The binder, a nanobody, covers a patch of a bacterial VOC domain-containing protein where strands meet loops. A phenylalanine and a tryptophan lie side by side there, with histidines and glutamates around them.

Target sequence: MAIVSGLLEIILYVKDMQRQVHFYRDVLGLPLRELAGETDFSHHFWVEFETGSCTLALHGGSEGRVGQDAPQLVFRVEDVEMARRALLGRGIKMGQYRIAAPGVKVCEGTDPEGNIFSIESRQEG

Starting nanobody: QVQLQESGGGLVQAGGSLRLSCAASGNTSSIRAIGWYRQAPGKEREFVAAIYRLGGTSYADSVKGRFTISRDNAKNTVYLQMNSLKPEDTAVYYCASNPLKYWGQGTQVTVSS

The two are predicted to dock like this:
Amino acid sequence: MAIVSGLLEIILYVKDMQRQVHFYRDVLGLPLRELAGETDFSHHFWVEFETGSCTLALHGGSEGRVGQDAPQLVFRVEDVEMARRALLGRGIKMGQYRIAAPGVKVCEGTDPEGNIFSIESRQEG
Amino acid sequence: QVQLQESGGGLVQAGGSLRLSCAASGNTSSIRAIGWYRQAPGKEREFVAAIYRLGGTSYADSVKGRFTISRDNAKNTVYLQMNSLKPEDTAVYYCASNPLKYWGQGTQVTVSS
């Protein structure tokens, strides 16, 4: 029996809410949980996205505490090479794509505030 | 729904202090943070301070060290203690929930020189 029943949400601290919302909503395509019609997030201090698995919440007031050993967000994509090209075309800093294991492709990127994320595809359902 | 009611505004001499209150009522379970914002005449609304449900706080650089945000969970009320007030702090102060869905009506703070 597990004491924990699931991952409820991940909180990402942000300094520039407008810029980070643009990245996660408009560049990565994550839908907002609330306020989907809003276009100006500069006064927002908490914004939530659907990821299919749990909530990703952007928490305002970051002091710029970005570390290489912090937990890394890994987003599912259908095709890592295509997604990498699309993100590069939108000016996002992306690393080299690689095969992490048989049937598993990955590529790291950097969000506008320096947080490392990955995109990953897996060939099985 | 959620209602937010500010109180505590007024006229104060430069160097003085005021304490603003923001009482929350209604279905507050979805509120993740309460923030204070201010808008001076002819200027855009700006962030002042926020307190998160889990206890963290954040402050605009212009108020750090002078303003303190706190919470009384029993009264479902958030406070903004404003010390060492300057004429530049003159504004209408609003509290708002986050996600940013509900705003109070605002309370005027006027700091005379």

All structures and binding effects here come from computer prediction, with no laboratory measurement behind them. Each design is made from, and compared with, the best one so far, called the template. Numbering runs sequentially along each chain, without an antibody scheme, and edits always refer to the binder.

## Design 1

R32Y/Y52W/S58T/L100V spans all three CDRs. In CDR1, R32 forms salt bridges with target E9 and E48 and rests on W46. In CDR2, Y52 lies against target F45, W46 and H59 and hydrogen-bonds to H59 and the G60 backbone, while S58 touches F45. In CDR3, L100 meets target H43 and H44.

Computed binding goes down sharply, and the binder cannot be placed reliably. Losing the arginine's charge may contribute.

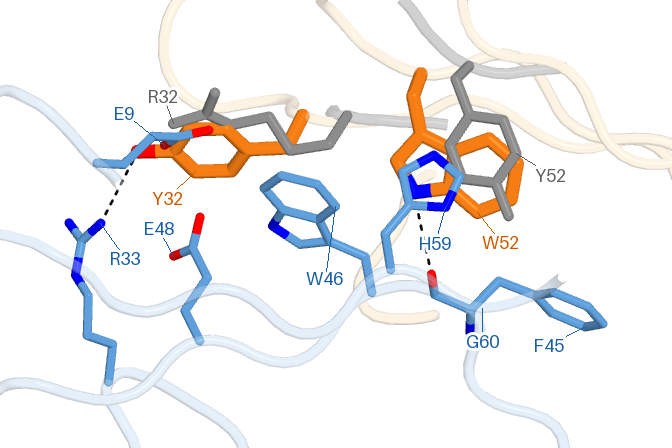
Y52W and R32Y near target E9, W46, E48 and H59, with old side chains gray, new ones orange and target residues blue. Throughout, dashed lines are the polar contacts of just the one model drawn; some don't hold up in repeat predictions, and the text doesn't count them.

## Design 2

R32F/Y52H/P99L/L100F replaces the same arginine, tyrosine and leucine, along with P99, which sits against target W46.

This is a much poorer predicted binder, with no trustworthy pose. Phenylalanine cannot pair with glutamates, though any of the edits could be responsible.

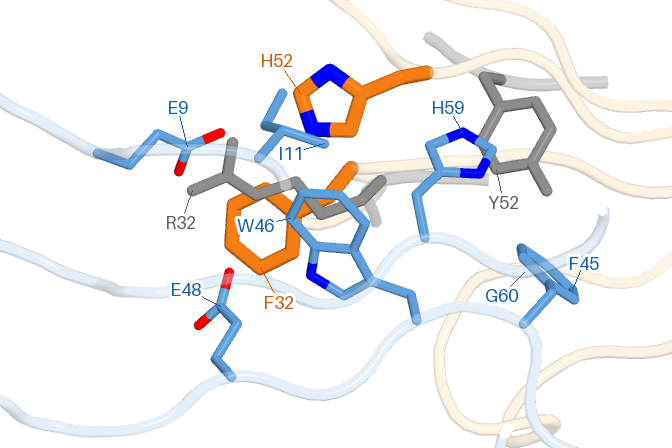
Y52H and R32F with target E9, F45, W46, E48 and H59.

## Design 3

Y52W alone enlarges the ring that lies against target F45, W46 and H59.

Predicted binding is reduced, and the pose is uncertain. Tryptophan may be too bulky here, and it lacks tyrosine's hydrogen-bonding hydroxyl.

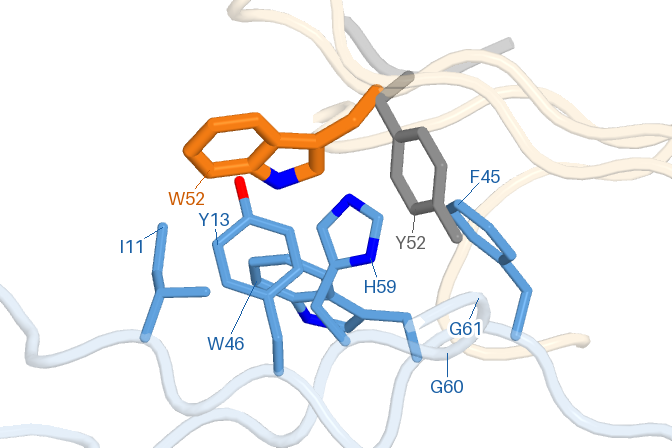
Y52W beside target F45, W46, H59 and G60.

## Design 4

Y52L/L100N swaps the tyrosine bonded to target H59 for an aliphatic residue, and the leucine beside target H43 and H44 for a polar one.

Computed binding goes down steeply, leaving no dependable pose. Leucine at 52 cannot keep the hydrogen bonds, and asparagine at 100 offers less nonpolar surface.

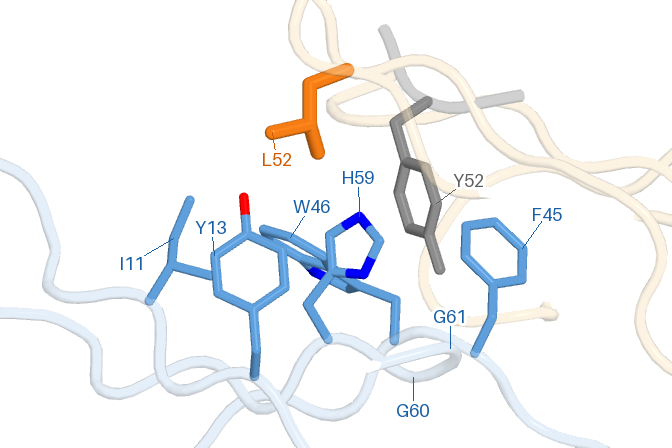
Y52L among target F45, W46, H59 and G60.

## Design 5

A50K/Y52F/L100K/K101Y removes the hydroxyl of Y52 and again replaces L100. It also changes A50, which touches target F45, and K101, which pairs with target E34 and leans on L35.

Predicted binding is greatly reduced, with no reliable placement. Crowding by lysine at 50 and lost polar bonds are both plausible causes. The starting sequence remains the template.

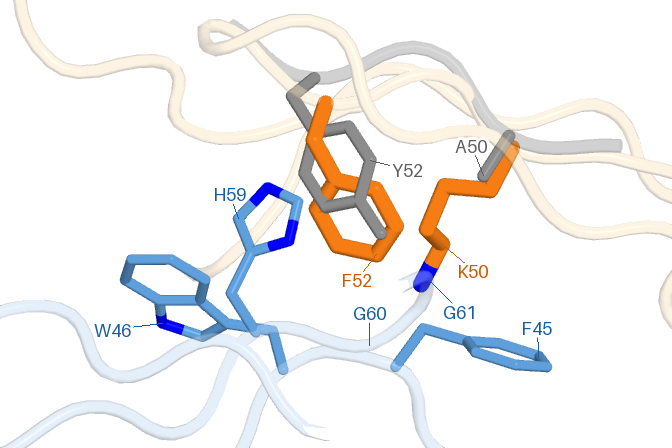
Y52F and A50K near target F45, W46 and H59.

## Design 6

Y52D puts a short, acidic side chain in place of the ring bonded to target H59 and G60.

Predicted binding is improved, and this becomes the template. D52 hydrogen-bonds to target Y13 and H59 and still touches W46. The binder shifts: its A33 reaches target W46, its framework Y37 trades packing with H43 for F45, and its S58 leaves F45 for the H59 to S62 stretch. Binder R45 loses its backbone bond to target H43, and binder R32 nears the like-charged target R33. A compact hydrogen-bond acceptor probably lets CDR2 settle in a way the ring does not.

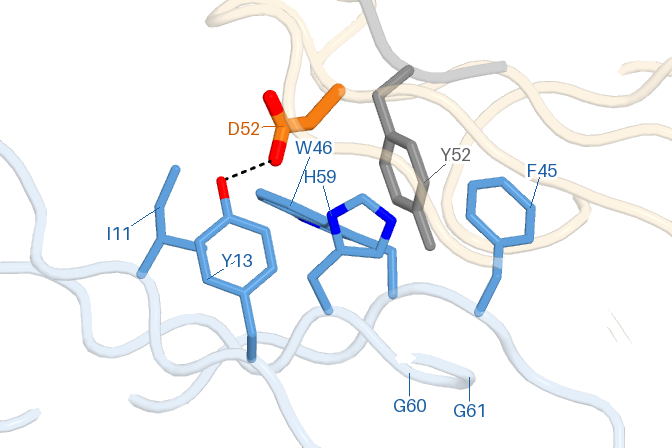
Y52D with target Y13, F45, W46 and H59.

## Design 7

A33P/D52E/S58R/N98D lengthens the acid bonded to target Y13 and H59. It also replaces A33 and N98, both against target F45 and W46, and S58, bonded to target H59 and the G60 backbone.

The result is a far poorer predicted binder whose pose is unresolved. Glutamate may overreach, or a charge at 98 may sit badly against the rings.

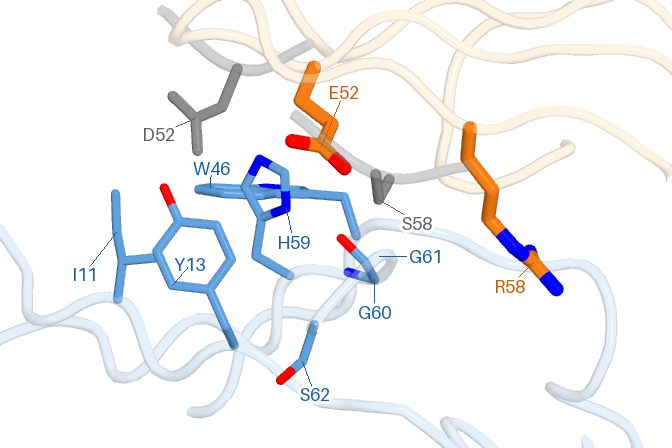
D52E and S58R near target Y13, H59, G60 and S62.

## Design 8

S97T adds a methyl group to a CDR3 residue that only grazes target F45.

Predicted binding is essentially unchanged, and the template stays. Threonine makes the same marginal contact, so the methyl seems to find little to engage.

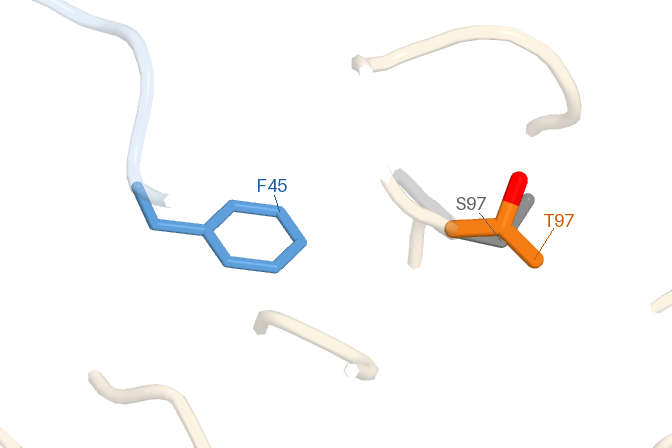
S97T next to target F45.

## Design 9

G35D/S58A/N98K/P99G alters G35, at the edge of target F45, and S58, bonded to target H59 and G60. In CDR3 it replaces N98, on target F45 and W46, and P99, now against target E34 and L35.

Computed binding goes down a long way, and no credible pose emerges. Charges beside F45 may be costly, as may a looser CDR3.

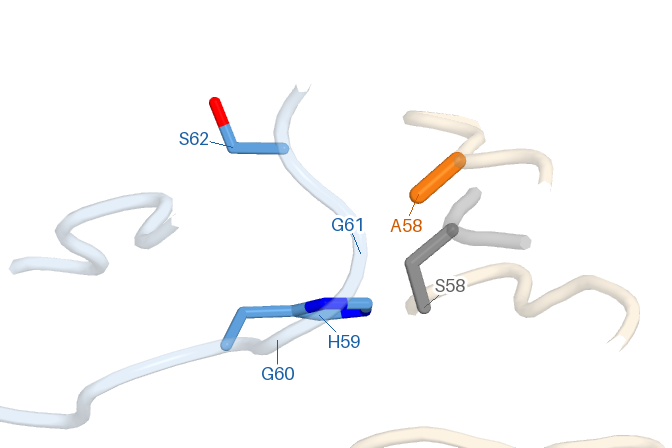
S58A alongside target H59, G60, G61 and S62.

## Design 10

S58G/P99T removes the serine side chain lying along target H59 to S62 and replaces the proline touching target E34 and L35.

This is a better predicted binder and the new template. G58 only skims the target loop, and T99 keeps contact with E34. The backbone of binder G56 gains a hydrogen bond to target H59, and binder D61 pairs with target K15, while binder L54 eases off target I11. Glycine may let the backbones approach more closely, but the two edits are not tested separately.

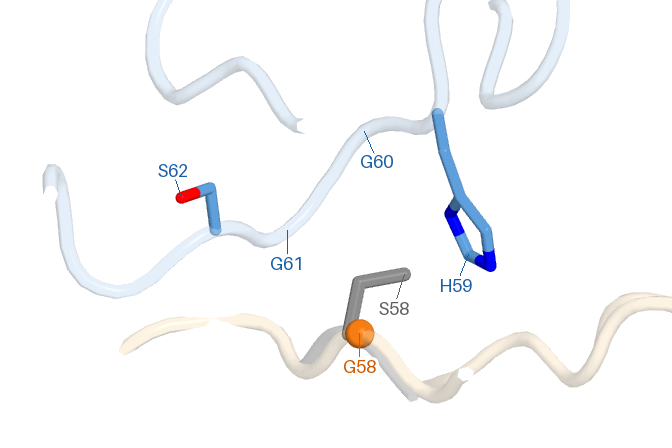
S58G by target H59, G60, G61 and S62.

## Design 11

I34M/A50S/R53Y/L54V changes I34, which brushes target F45, and A50, which rests on it. R53 forms a salt bridge with target E9, and L54 scarcely reaches target I11.

Predicted binding is improved, and all four edits enter the template. S50 adds a hydrogen bond to target H59. Y53 hydrogen-bonds to target E9 and lays its ring against I11 and W46. M34 and V54 stay peripheral, and the bond from binder G56 is lost. S50 and Y53 look the likeliest contributors, since each combines a polar bond with packing, though neither is isolated.

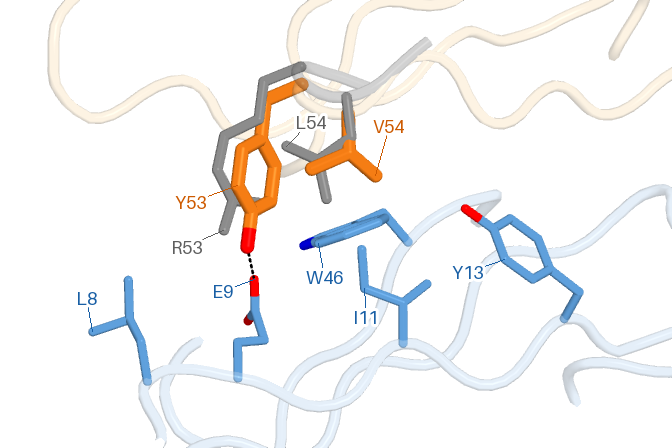
R53Y and L54V with target E9, I11, Y13 and W46.

## Design 12

S50L/Y53D/S97G/L100V replaces S50 and Y53, bonded to target H59 and E9 respectively. It also trims S97, near target F45, and L100, against target H44 and F45.

Computed binding goes down heavily. L50 touches target F45 and G61 without bonding to H59, D53 finds no lasting partner, and G97 and V100 make only faint contact. The pose shifts, costing binder D52 its hold on target Y13 and W46, and binder Y59 its backbone bond to target G61. Repulsion between D53 and target E9 may be part of the cause.

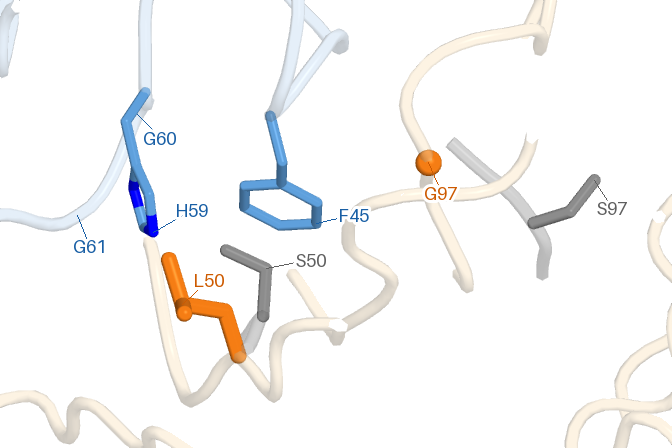
S50L and S97G near target F45, H59 and G61.

## Design 13

D52Y/V54L restores two starting residues. D52 is bonded to target Y13 and H59, while V54 lightly touches target I11 and Y13.

Predicted binding is strongly reduced. Y52 now bonds to target E9 and lies on I11 and W46, binder Y53 loses E9, and binder S50 loosens from H59. L54 has no stable contact. The ring at 52 appears to take its neighbour's place while giving up the aspartate's bonds.

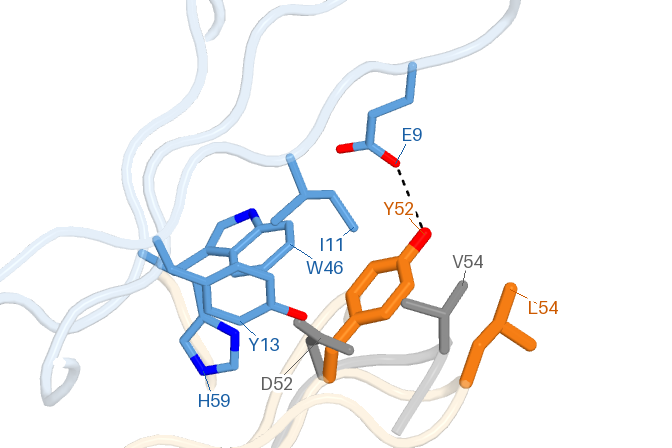
D52Y and V54L with target E9, I11, Y13, W46 and H59.

## Design 14

R32Q/S50H/G56S/N98A neutralizes the arginine paired with target E9 and enlarges the serine bonded to target H59. It also changes G56, close to target Y13 and H59, and N98, on target F45 and W46.

This is a much poorer predicted binder and cannot be positioned with confidence. The missing charge, crowding at 50 and lost packing at 98 are all candidates.

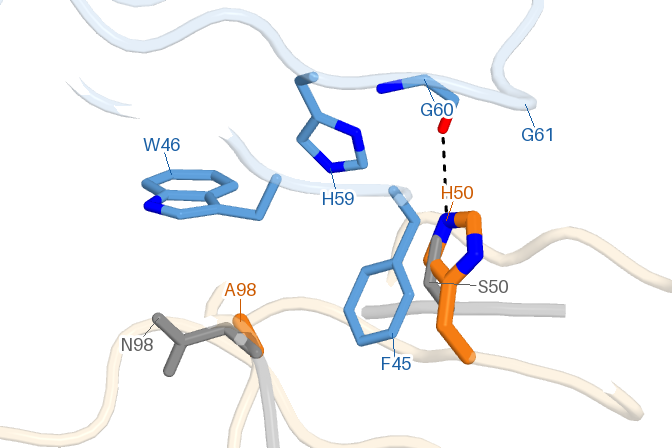
S50H and N98A near target F45, W46 and H59.

## Design 15

G58E adds an acidic side chain where glycine just skims target H59, G60 and G61.

Predicted binding is reduced. E58 touches target Y13 and H59 through S62 and bonds to the S62 backbone, yet the backbone bond between binder Y59 and target G61 disappears. The side chain may wedge the backbones apart, and nearby target E63 may disfavor its charge.

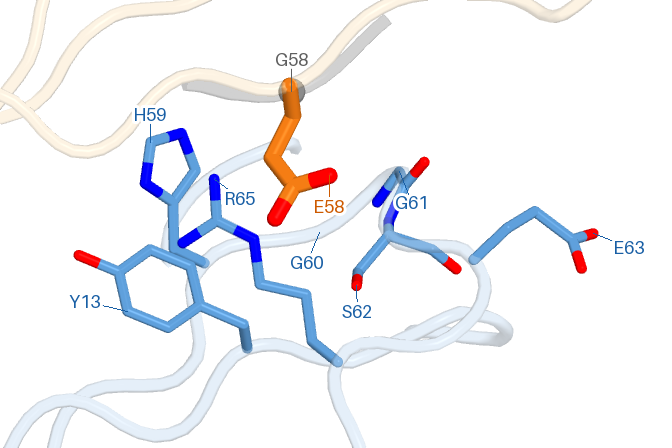
G58E against target Y13, H59, G61, S62 and E63.

## Design 16

M34I/D52F reverts the methionine on the fringe of target F45 and replaces the aspartate bonded to target Y13 and H59.

Computed binding goes down sharply. I34 stays marginal, and framework F47 gains contact with target G61. F52 lies on target E9, I11 and W46, while binder Y53 again loses E9 and binder S50 loosens from H59. The resemblance to design 13 points to the ring at 52.

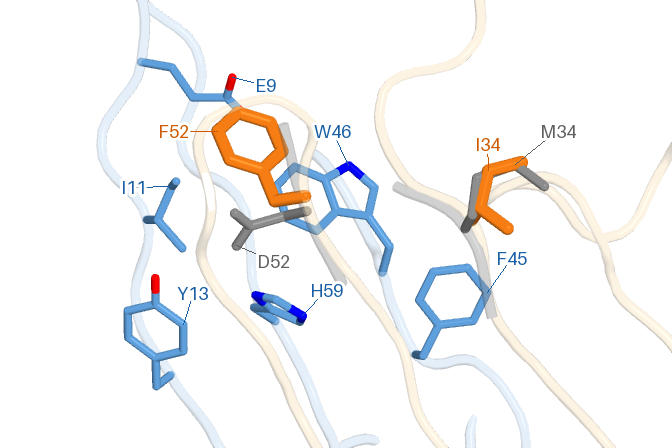
D52F and M34I with target E9, I11, F45, W46 and H59.

## Design 17

T57G/G58D/N98D/L100V changes T57 and G58, both in light contact around target H59. It also replaces N98, on target F45 and W46, and L100, on target H44 and F45.

Predicted binding is greatly reduced. G57 skims the target loop and D58 presses on G60 and G61, while D98 keeps only W46 and V100 only F45. Binder S50 loosens from target H59, and binder Y59 loses its backbone bond, as in design 15. An acid at 58 and thinner CDR3 packing may both contribute.

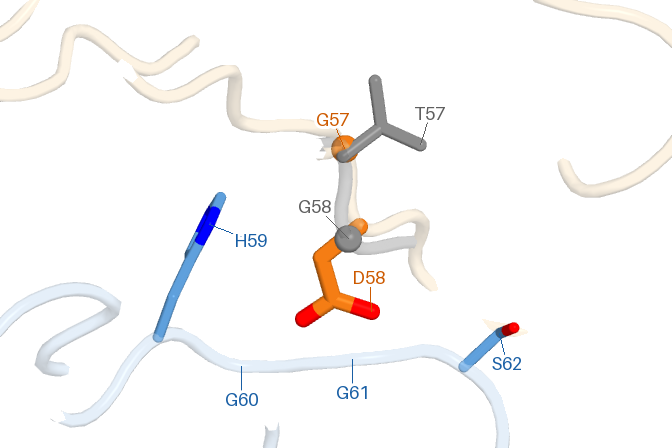
G58D and T57G beside target H59, G60, G61 and S62.

## What the predictions favor

The best overall is design 11, carrying I34M/A50S/Y52D/R53Y/L54V/S58G/P99T. It is a far better predicted binder than the start, with a moderately confident modelled interface.

Final nanobody: QVQLQESGGGLVQAGGSLRLSCAASGNTSSIRAMGWYRQAPGKEREFVASIDYVGGTGYADSVKGRFTISRDNAKNTVYLQMNSLKPEDTAVYYCASNTLKYWGQGTQVTVSS

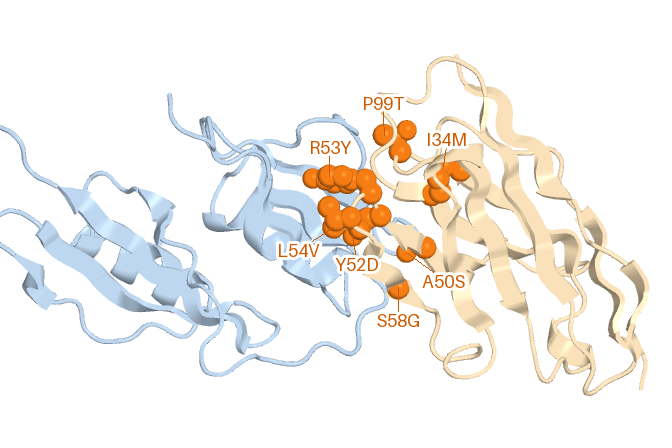
The whole final complex, with the target pale blue, the binder pale orange and side chains that differ from the start as orange spheres.

The predictions favor uncharged cover for target F45 and W46, supplied by binder A33, Y37, F47, N98 and L100. Beside that, target Y13 and H59 suit short hydrogen-bonding side chains: aspartate at 52, the only edit that helps when made alone, and probably serine at 50. Target E9 is served by arginine at 32 and tyrosine at 53, whose ring also covers I11 and W46. Glycine at 58 appears to leave room for the backbone bond between binder Y59 and target G61. At the rim, binder T99 touches target E34, and binder K64 pairs with target E63.

The predictions disfavor rings at 52 and acids at 58, even when these add contacts. Large residues at 50, an acid at 53, and replacements for R32, N98 or L100 all appear in poorer designs, but only alongside other edits, so those warnings are less certain.